# A minibinder at the surface of a PTS IIA subunit

Our target is PTS sugar transporter subunit IIA from an unclassified Phyllobacterium.

Target sequence: MKLNDYIRPDNVAIDLNAVTKSHLFQLLAAKAALITKVPGDEIQRALLKREELGSTGIGHGVAIPHTRMGGIETPTAILVRLRQPIDFDSIDEAPVDIMLMLLTPTTEPNQHLNVLACFSRRLGAAGVLGRMRSATTARALHDCIASKA

Starting binder: GYAELFAKVFKERKKSFNKDFAGEDIKLNDVGMFMLDVFESFLMDNPDFGSKKIYNDYKKKQEKFVKKLSKKDLTVEEQFDEILKFTIDFIKSQ

Predicted complex (target, then binder):
């Protein structure tokens, strides 16, 4: 499974101005509502409910806010780099500046794991995080992750 | 108890995982991510047991345990068995 199948270039944002985790989820939910046609308040509630269990930060300034929810027919991903890192309660205590939001259908219990595994493997490749942090356009950010290996 | 219930959920999720990832080159990190996802789903489905403290404790300890396993020459099935045992022991300790 390739990340390019899940992360459309149009669903990539560079230098998003979020100041808190709550503000970030509001912005992500608004973007996701335009893509999925699911009400943004429903998306925001689902993301926050999952996050209340524990941070979706995976370390090194990266988070993968995710949830399964009704009304989602196909996996929907939004890749974001923030203008500045925010506190995210990550287990390594590093603030987060890069994230992949992922919404998946409730009918596919393991489908999001393909995306999570591919994203995690790509971020682990030498120099990828550095290039993502140095990208000057949303296209360049997308190419760091979703282009061929 | 919760340990037996988790073991049941794990078996069903692993069956689906084996089917969905057939032919994939599975790494220890993938096994760790799977187990964490199963555990978080389990906590979401069992709110009387689950809490932010339990989730954060598990995530931190599981990461350390996976690092320890990375120093061993284990098959994928042995990795699943080790992390399952670790997770069951963690649940029982709560």

Every structure and outcome here is a computational prediction, with nothing measured.

## Around target Asn110 and Arg50

We begin with R13Y, F21L and E40F. Binder Arg13 hydrogen-bonds to target Asn110 near Arg68, Phe21 rests on target Leu113 and Asn114, and Glu40 bonds with target Arg50 and His66. For this variant, predicted binding strength shrinks sharply. No reliable pose emerges, perhaps because polar partnerships are lost.

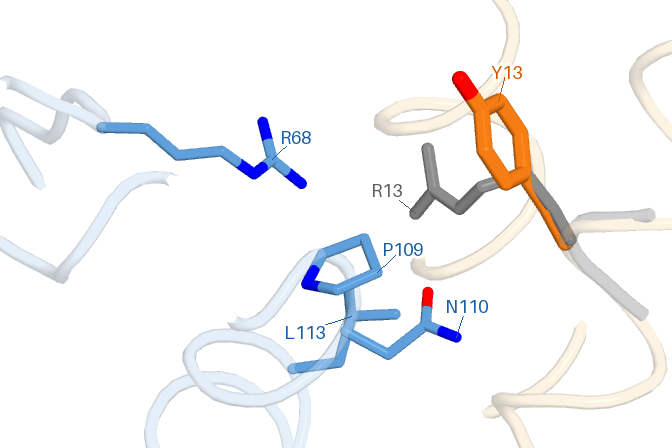
R13Y, laid onto the earlier pose near target Arg68 and Asn110, with the old side chain gray, the new orange and target residues blue. Here and below, any dashes link polar atoms that lie close in one sampled model; the description keeps to bonds found in a majority of the models.

Next come M33V, E40M and Y55V. Binder Met33 touches target Leu116, Ala117 and Ser120, while Glu40 and Tyr55 both bond to target Arg50. Seemingly, predicted affinity is lower than for the template, our best design so far. The pose is uncertain, but neither methionine nor valine can replace those bonds.

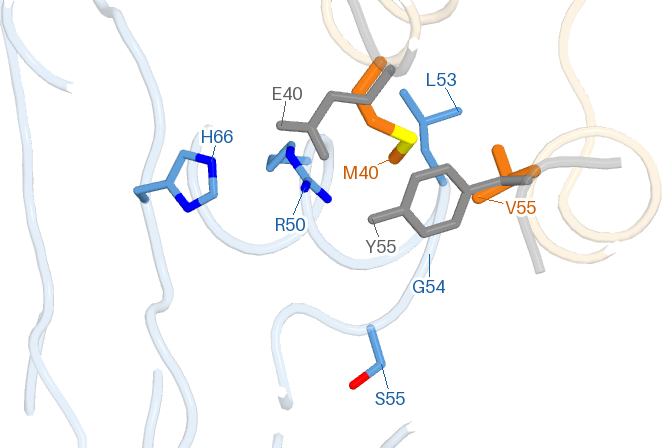
E40M and Y55V near target Arg50, Leu53 and His66.

R13E and F17S alter the binder's first helix, where Arg13 bonds to target Asn110 and Phe17 grazes Asn110 and Leu113. Predicted affinity afterward: greatly reduced. Placement is unreliable, so removing the like charge beside target Arg68 apparently cannot offset the other changes.

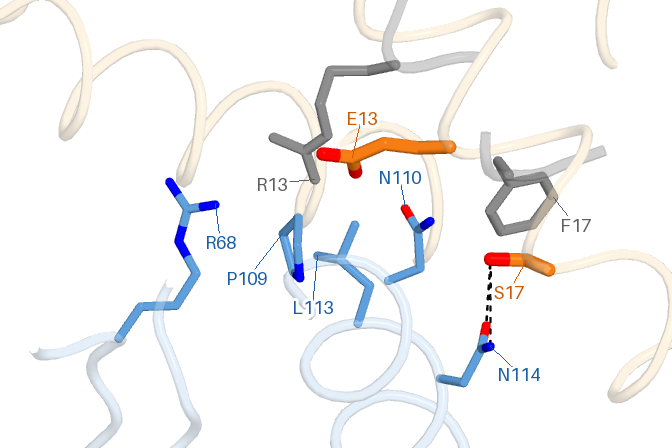
R13E and F17S near target Arg68, Asn110 and Leu113.

## Around target Arg121 and Arg50

Now take E24D, D30R and K60I. Binder Glu24 brushes target Met1, Asp30 forms a salt bridge with target Arg121, and Lys60 lies against target Ile91. Computed affinity turns out about unchanged. Asp24 and Ile60 make no lasting contact. Arg30 faces Arg121's like charge but hydrogen-bonds to target Asn114, which may compensate.

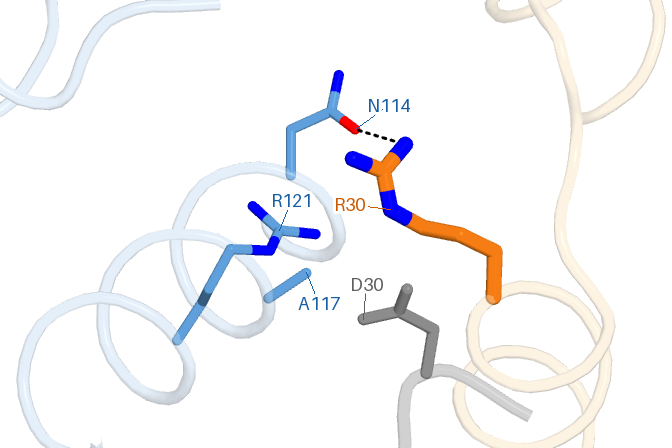
D30R near target Asn114 and Arg121.

E24D returns with E40D, shortening the binder glutamates beside target Met1 and Arg50. Modelled binding seems much stronger than for the template, and both substitutions carry forward. Asp24 forms a salt bridge with target Arg121, Asp40 keeps target Arg50 and His66, and binder Ser16 gains contacts with target Asn110 and Asn114. The shorter acids may seat the binder better, though neither is tested alone.

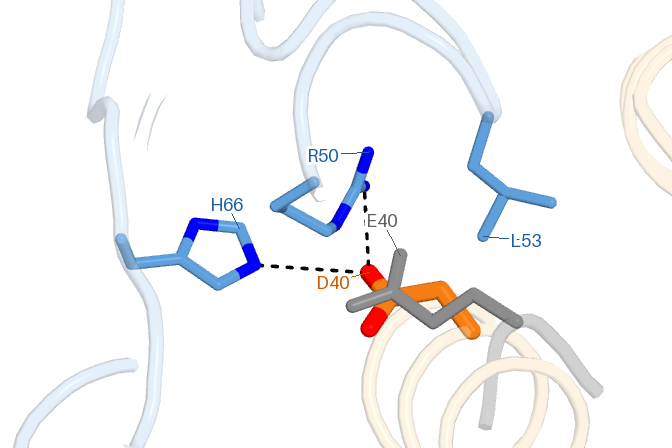
E40D near target Arg50, Leu53 and His66.

## Along the target's Asn110–Ala117 helix and at Leu53

Consider S16V, Y55F and E63K. Binder Ser16 hydrogen-bonds to target Asn114, Tyr55 bonds to target Arg50, and Glu63 touches target Ile91. If you make these substitutions, predicted binding goes far down. No dependable pose remains; the two missing hydroxyls may contribute.

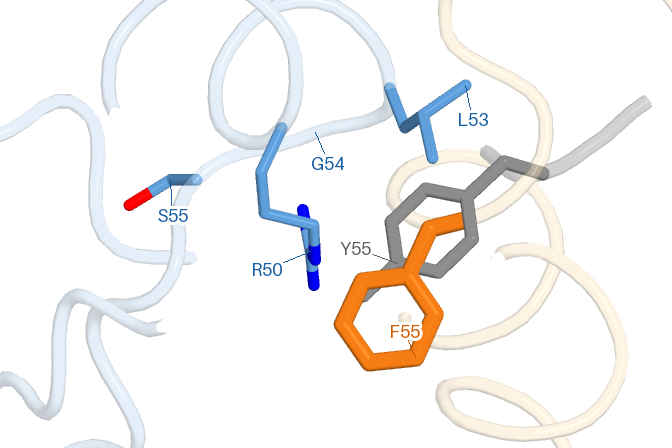
Y55F near target Arg50, Leu53 and Gly54.

With E12P and F17L, we change binder Glu12, which skims target Asn110, and Phe17, now against target Ala117. Expected binding strength shrinks considerably. Both replacements only graze the target, and binder Ile26 leaves target Arg121. Proline probably strains the helix, and leucine may fit less snugly.

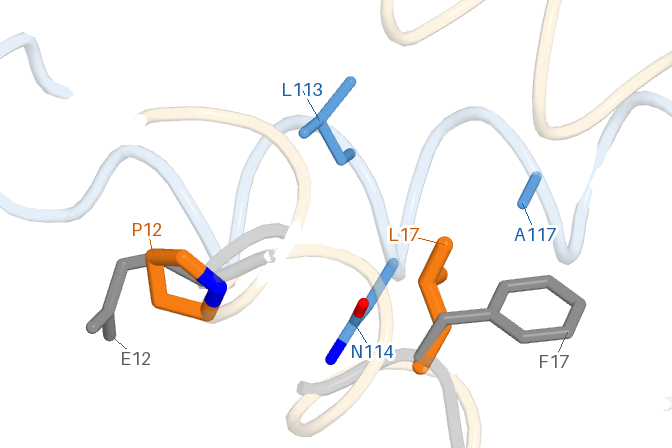
F17L and E12P near target Leu113, Asn114 and Ala117.

Then come R13K, F17W and E63K. Binder Arg13 contacts target Pro109, Asn110 and Leu113, Phe17 meets target Ala117, and Glu63 meets target Ile91. Seemingly, modelled affinity is far below the template's. Lys13 keeps Asn110 and Leu113 but loses Pro109, while Trp17 and Lys63 make only glancing contact. Looser packing is a plausible cause.

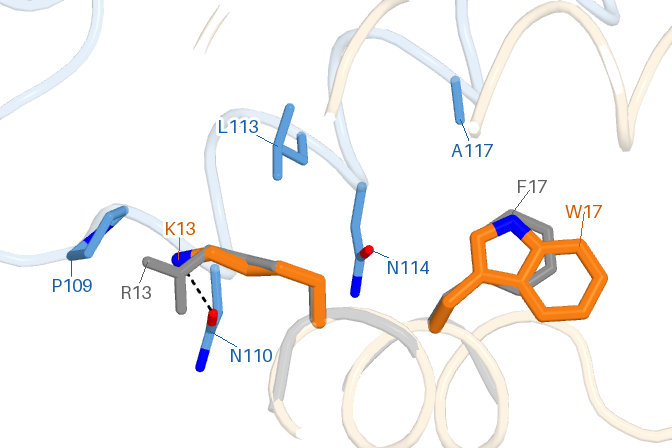
R13K and F17W near target Pro109, Leu113 and Ala117.

S16T and D24Q replace the binder's serine at target Asn114 and its aspartate at target Arg121. Predicted affinity: sharply reduced. The binder finds no trustworthy position. Glutamine cannot form a salt bridge, and threonine's extra methyl may crowd the site.

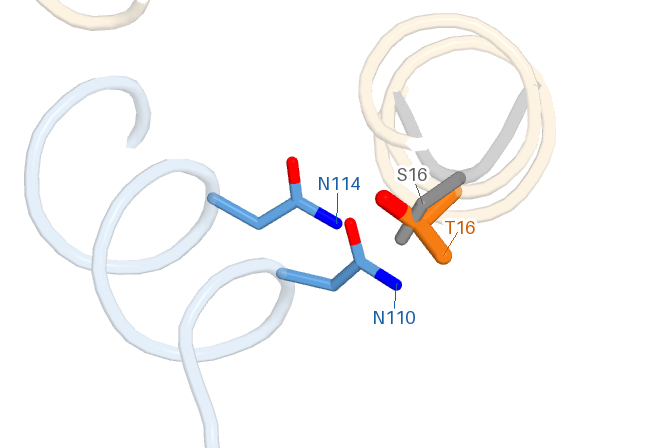
S16T, laid onto the earlier pose near target Asn110 and Asn114.

Next are S16D, F17V and L43I, where the binder's residues meet target Asn114, Ala117 and Leu53, respectively. Computed affinity turns out much lower. The pose is unresolved. Valine and isoleucine suit helices less well, and position 16 may lack room for anything beyond serine.

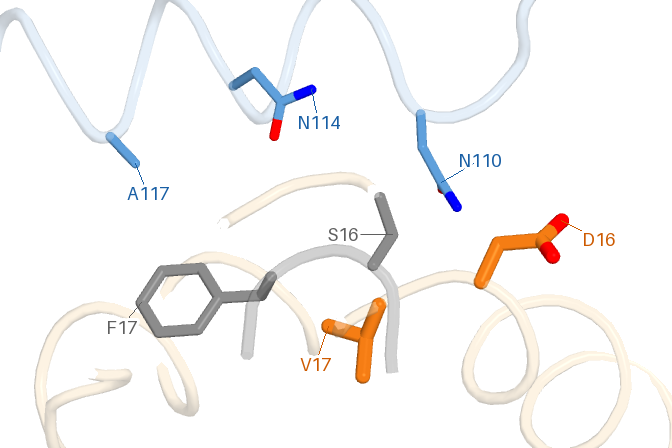
S16D and F17V near target Asn110, Asn114 and Ala117.

D20G, D45L and E63D change three binder acids: Asp20 touches target Met1 and bonds to Asn114, Asp45 pairs with target Arg68, and Glu63 touches target Ile91. Predicted binding seems far weaker than for the template. No convincing pose appears, possibly because glycine and leucine give up polar anchors.

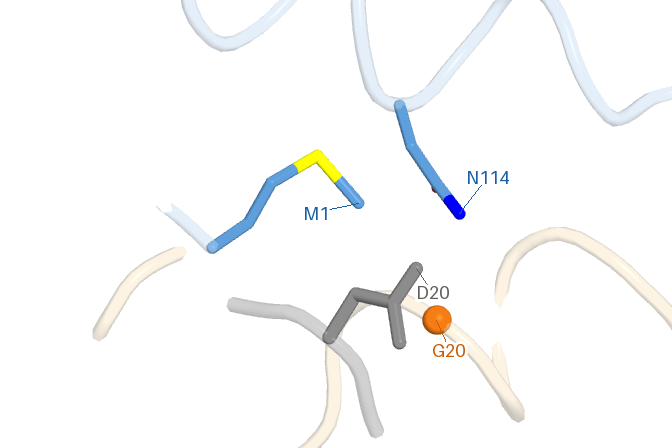
D20G near target Met1 and Asn114.

Now E12K and Y55W. Binder Glu12 brushes target Asn110; Tyr55 covers target Leu53 and Gly54 and bonds to Arg50. If you make this pair, modelled binding drops steeply. Lys12 still skims Asn110, and Trp55 keeps the packing without the bond. Binder Ile26 and Phe34 lose target Arg121 and Leu113, suggesting a wider disturbance.

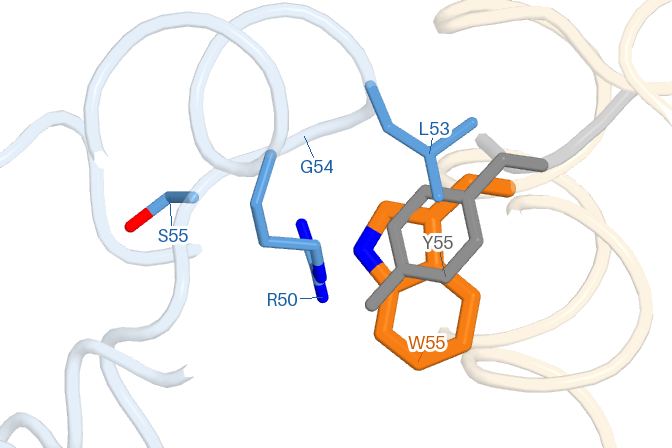
Y55W near target Arg50, Leu53 and Gly54.

## From target Ile58 to Arg68

M33Q changes the binder methionine now resting on target Ile58, while I91L changes the binder's own Ile91, which has no stable target contact. Predicted binding strength grows, and this variant becomes the template. Gln33 lightly touches target Ile58 and Ser120, and binder Val38 gains target Leu113. These contacts do not clearly explain the gain.

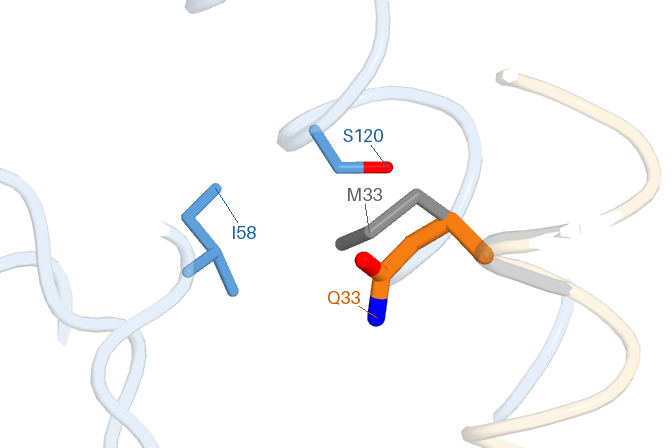
M33Q near target Ile58 and Ser120.

L43F and M44W enlarge binder residues resting on target Leu53; Met44 also touches target Lys49 and Arg50. Seemingly, computed affinity is much lower than the template's. Phe43 keeps Leu53, but Trp44 moves to target Arg68, perhaps too bulky for methionine's place.

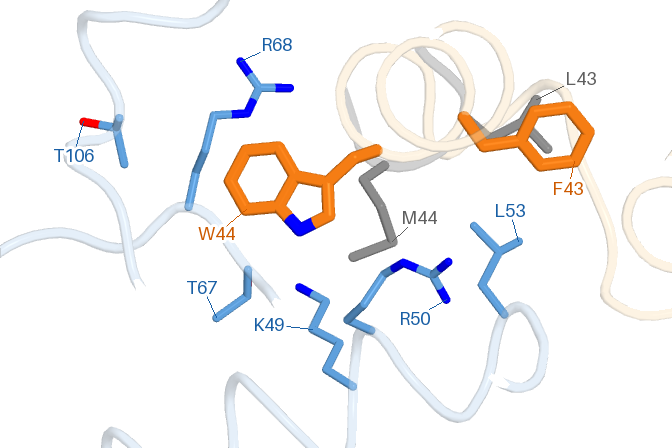
M44W and L43F near target Lys49, Arg50, Leu53 and Arg68.

D30L and F34L replace binder Asp30, paired with target Arg121, and Phe34, against target Leu113. Expected affinity: greatly reduced. The binder adopts a different pose, with Leu34 still on Leu113 and Leu30 grazing target Ile58, Ile64, Ala117 and Ser120. Position 30 may need a polar side chain, since arginine was tolerated earlier.

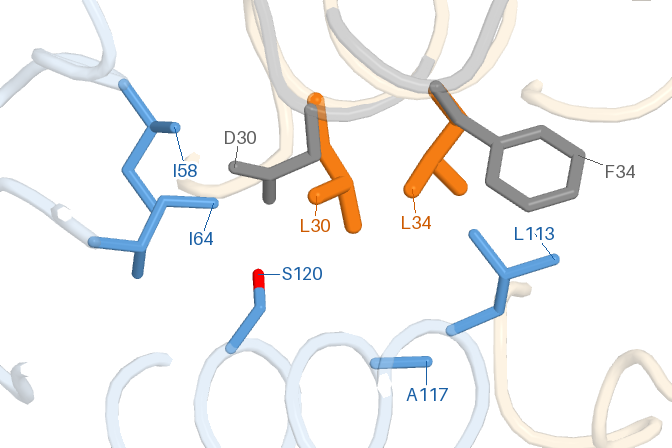
D30L and F34L near target Ile58, Ile64 and Leu113, with the old binder laid onto the new pose.

Take D20E, D37F and S41D. Binder Asp20 contacts target Met1 and Asn114, Asp37 lies against target Leu116, and Ser41 hydrogen-bonds to target Arg68. Predicted affinity turns out higher, and all three join the template. Glu20 bonds to Met1's backbone, Phe37 spreads over target His66, Leu116 and Ser120, and Asp41 forms a salt bridge with Arg68 while touching Leu113. Broader packing and charge pairing probably outweigh contacts lost at target Asn114 and Arg121.

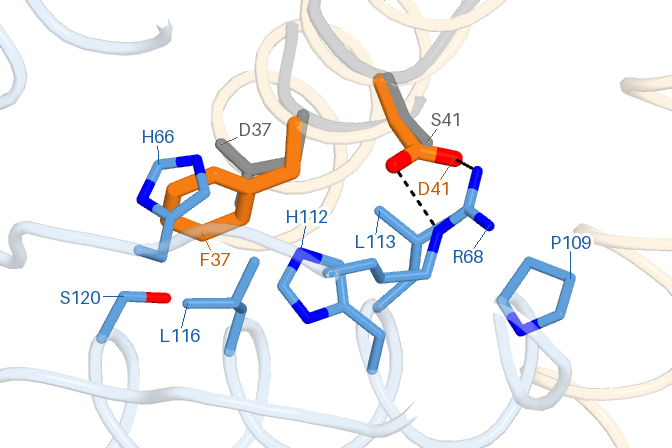
D37F and S41D near target His66, Arg68, Leu116 and Ser120.

D41W and D45E alter the binder aspartates paired with target Arg68. Modelled binding seems level with the template, which we keep. Glu45 preserves its salt bridge, while Trp41 lies against target Arg68, Pro109 and Leu113, apparently trading charge pairing for packing.

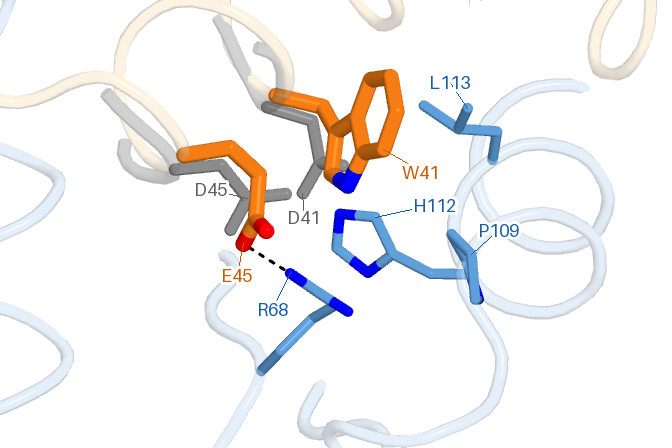
D41W and D45E near target Arg68, Pro109 and Leu113.

## The whole interface

The best design carries D20E, E24D, M33Q, D37F, E40D, S41D and I91L. Its modelled interface is confident, and its predicted binding is far stronger than at the start.

Final binder: GYAELFAKVFKERKKSFNKEFAGDDIKLNDVGQFMLFVFDDFLMDNPDFGSKKIYNDYKKKQEKFVKKLSKKDLTVEEQFDEILKFTIDFLKSQ

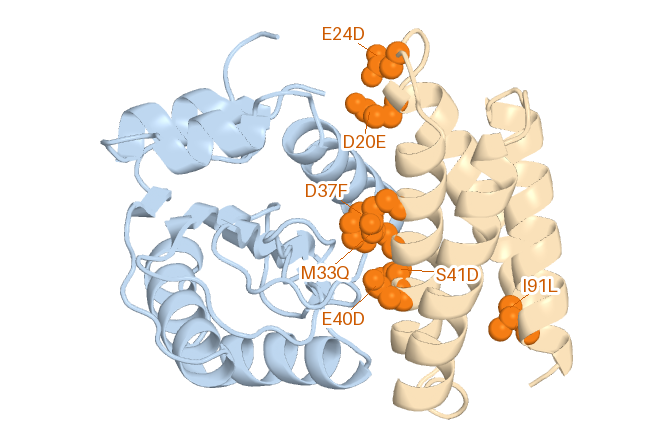
The final complex, target pale blue and binder pale orange, with side chains changed from the start as orange spheres.

So what does this target want? The predictions favor acids facing its arginines: binder Asp24 and Asp30 at Arg121, Asp40 at Arg50, and Asp41 and Asp45 at Arg68. There is some latitude, since tryptophan at 41 with glutamate at 45 holds level.

They also favor fitted packing: binder Phe17, Phe21, Phe34 and Phe37 along the target's Leu113–Ser120 stretch, and Leu43, Met44 and Tyr55 around target Leu53. Binder Arg13, a small Ser16 and Glu20 supply hydrogen bonds to target Asn110, Asn114 and Met1, respectively.

Because substitutions always come in groups, individual blame remains an inference. Still, the predictions discourage hydrophobic replacements at binder positions 30, 40 and 45, proline in the first helix, extra bulk at 16 or 44, and swapping out Arg13, Phe17 or Tyr55, even for close relatives.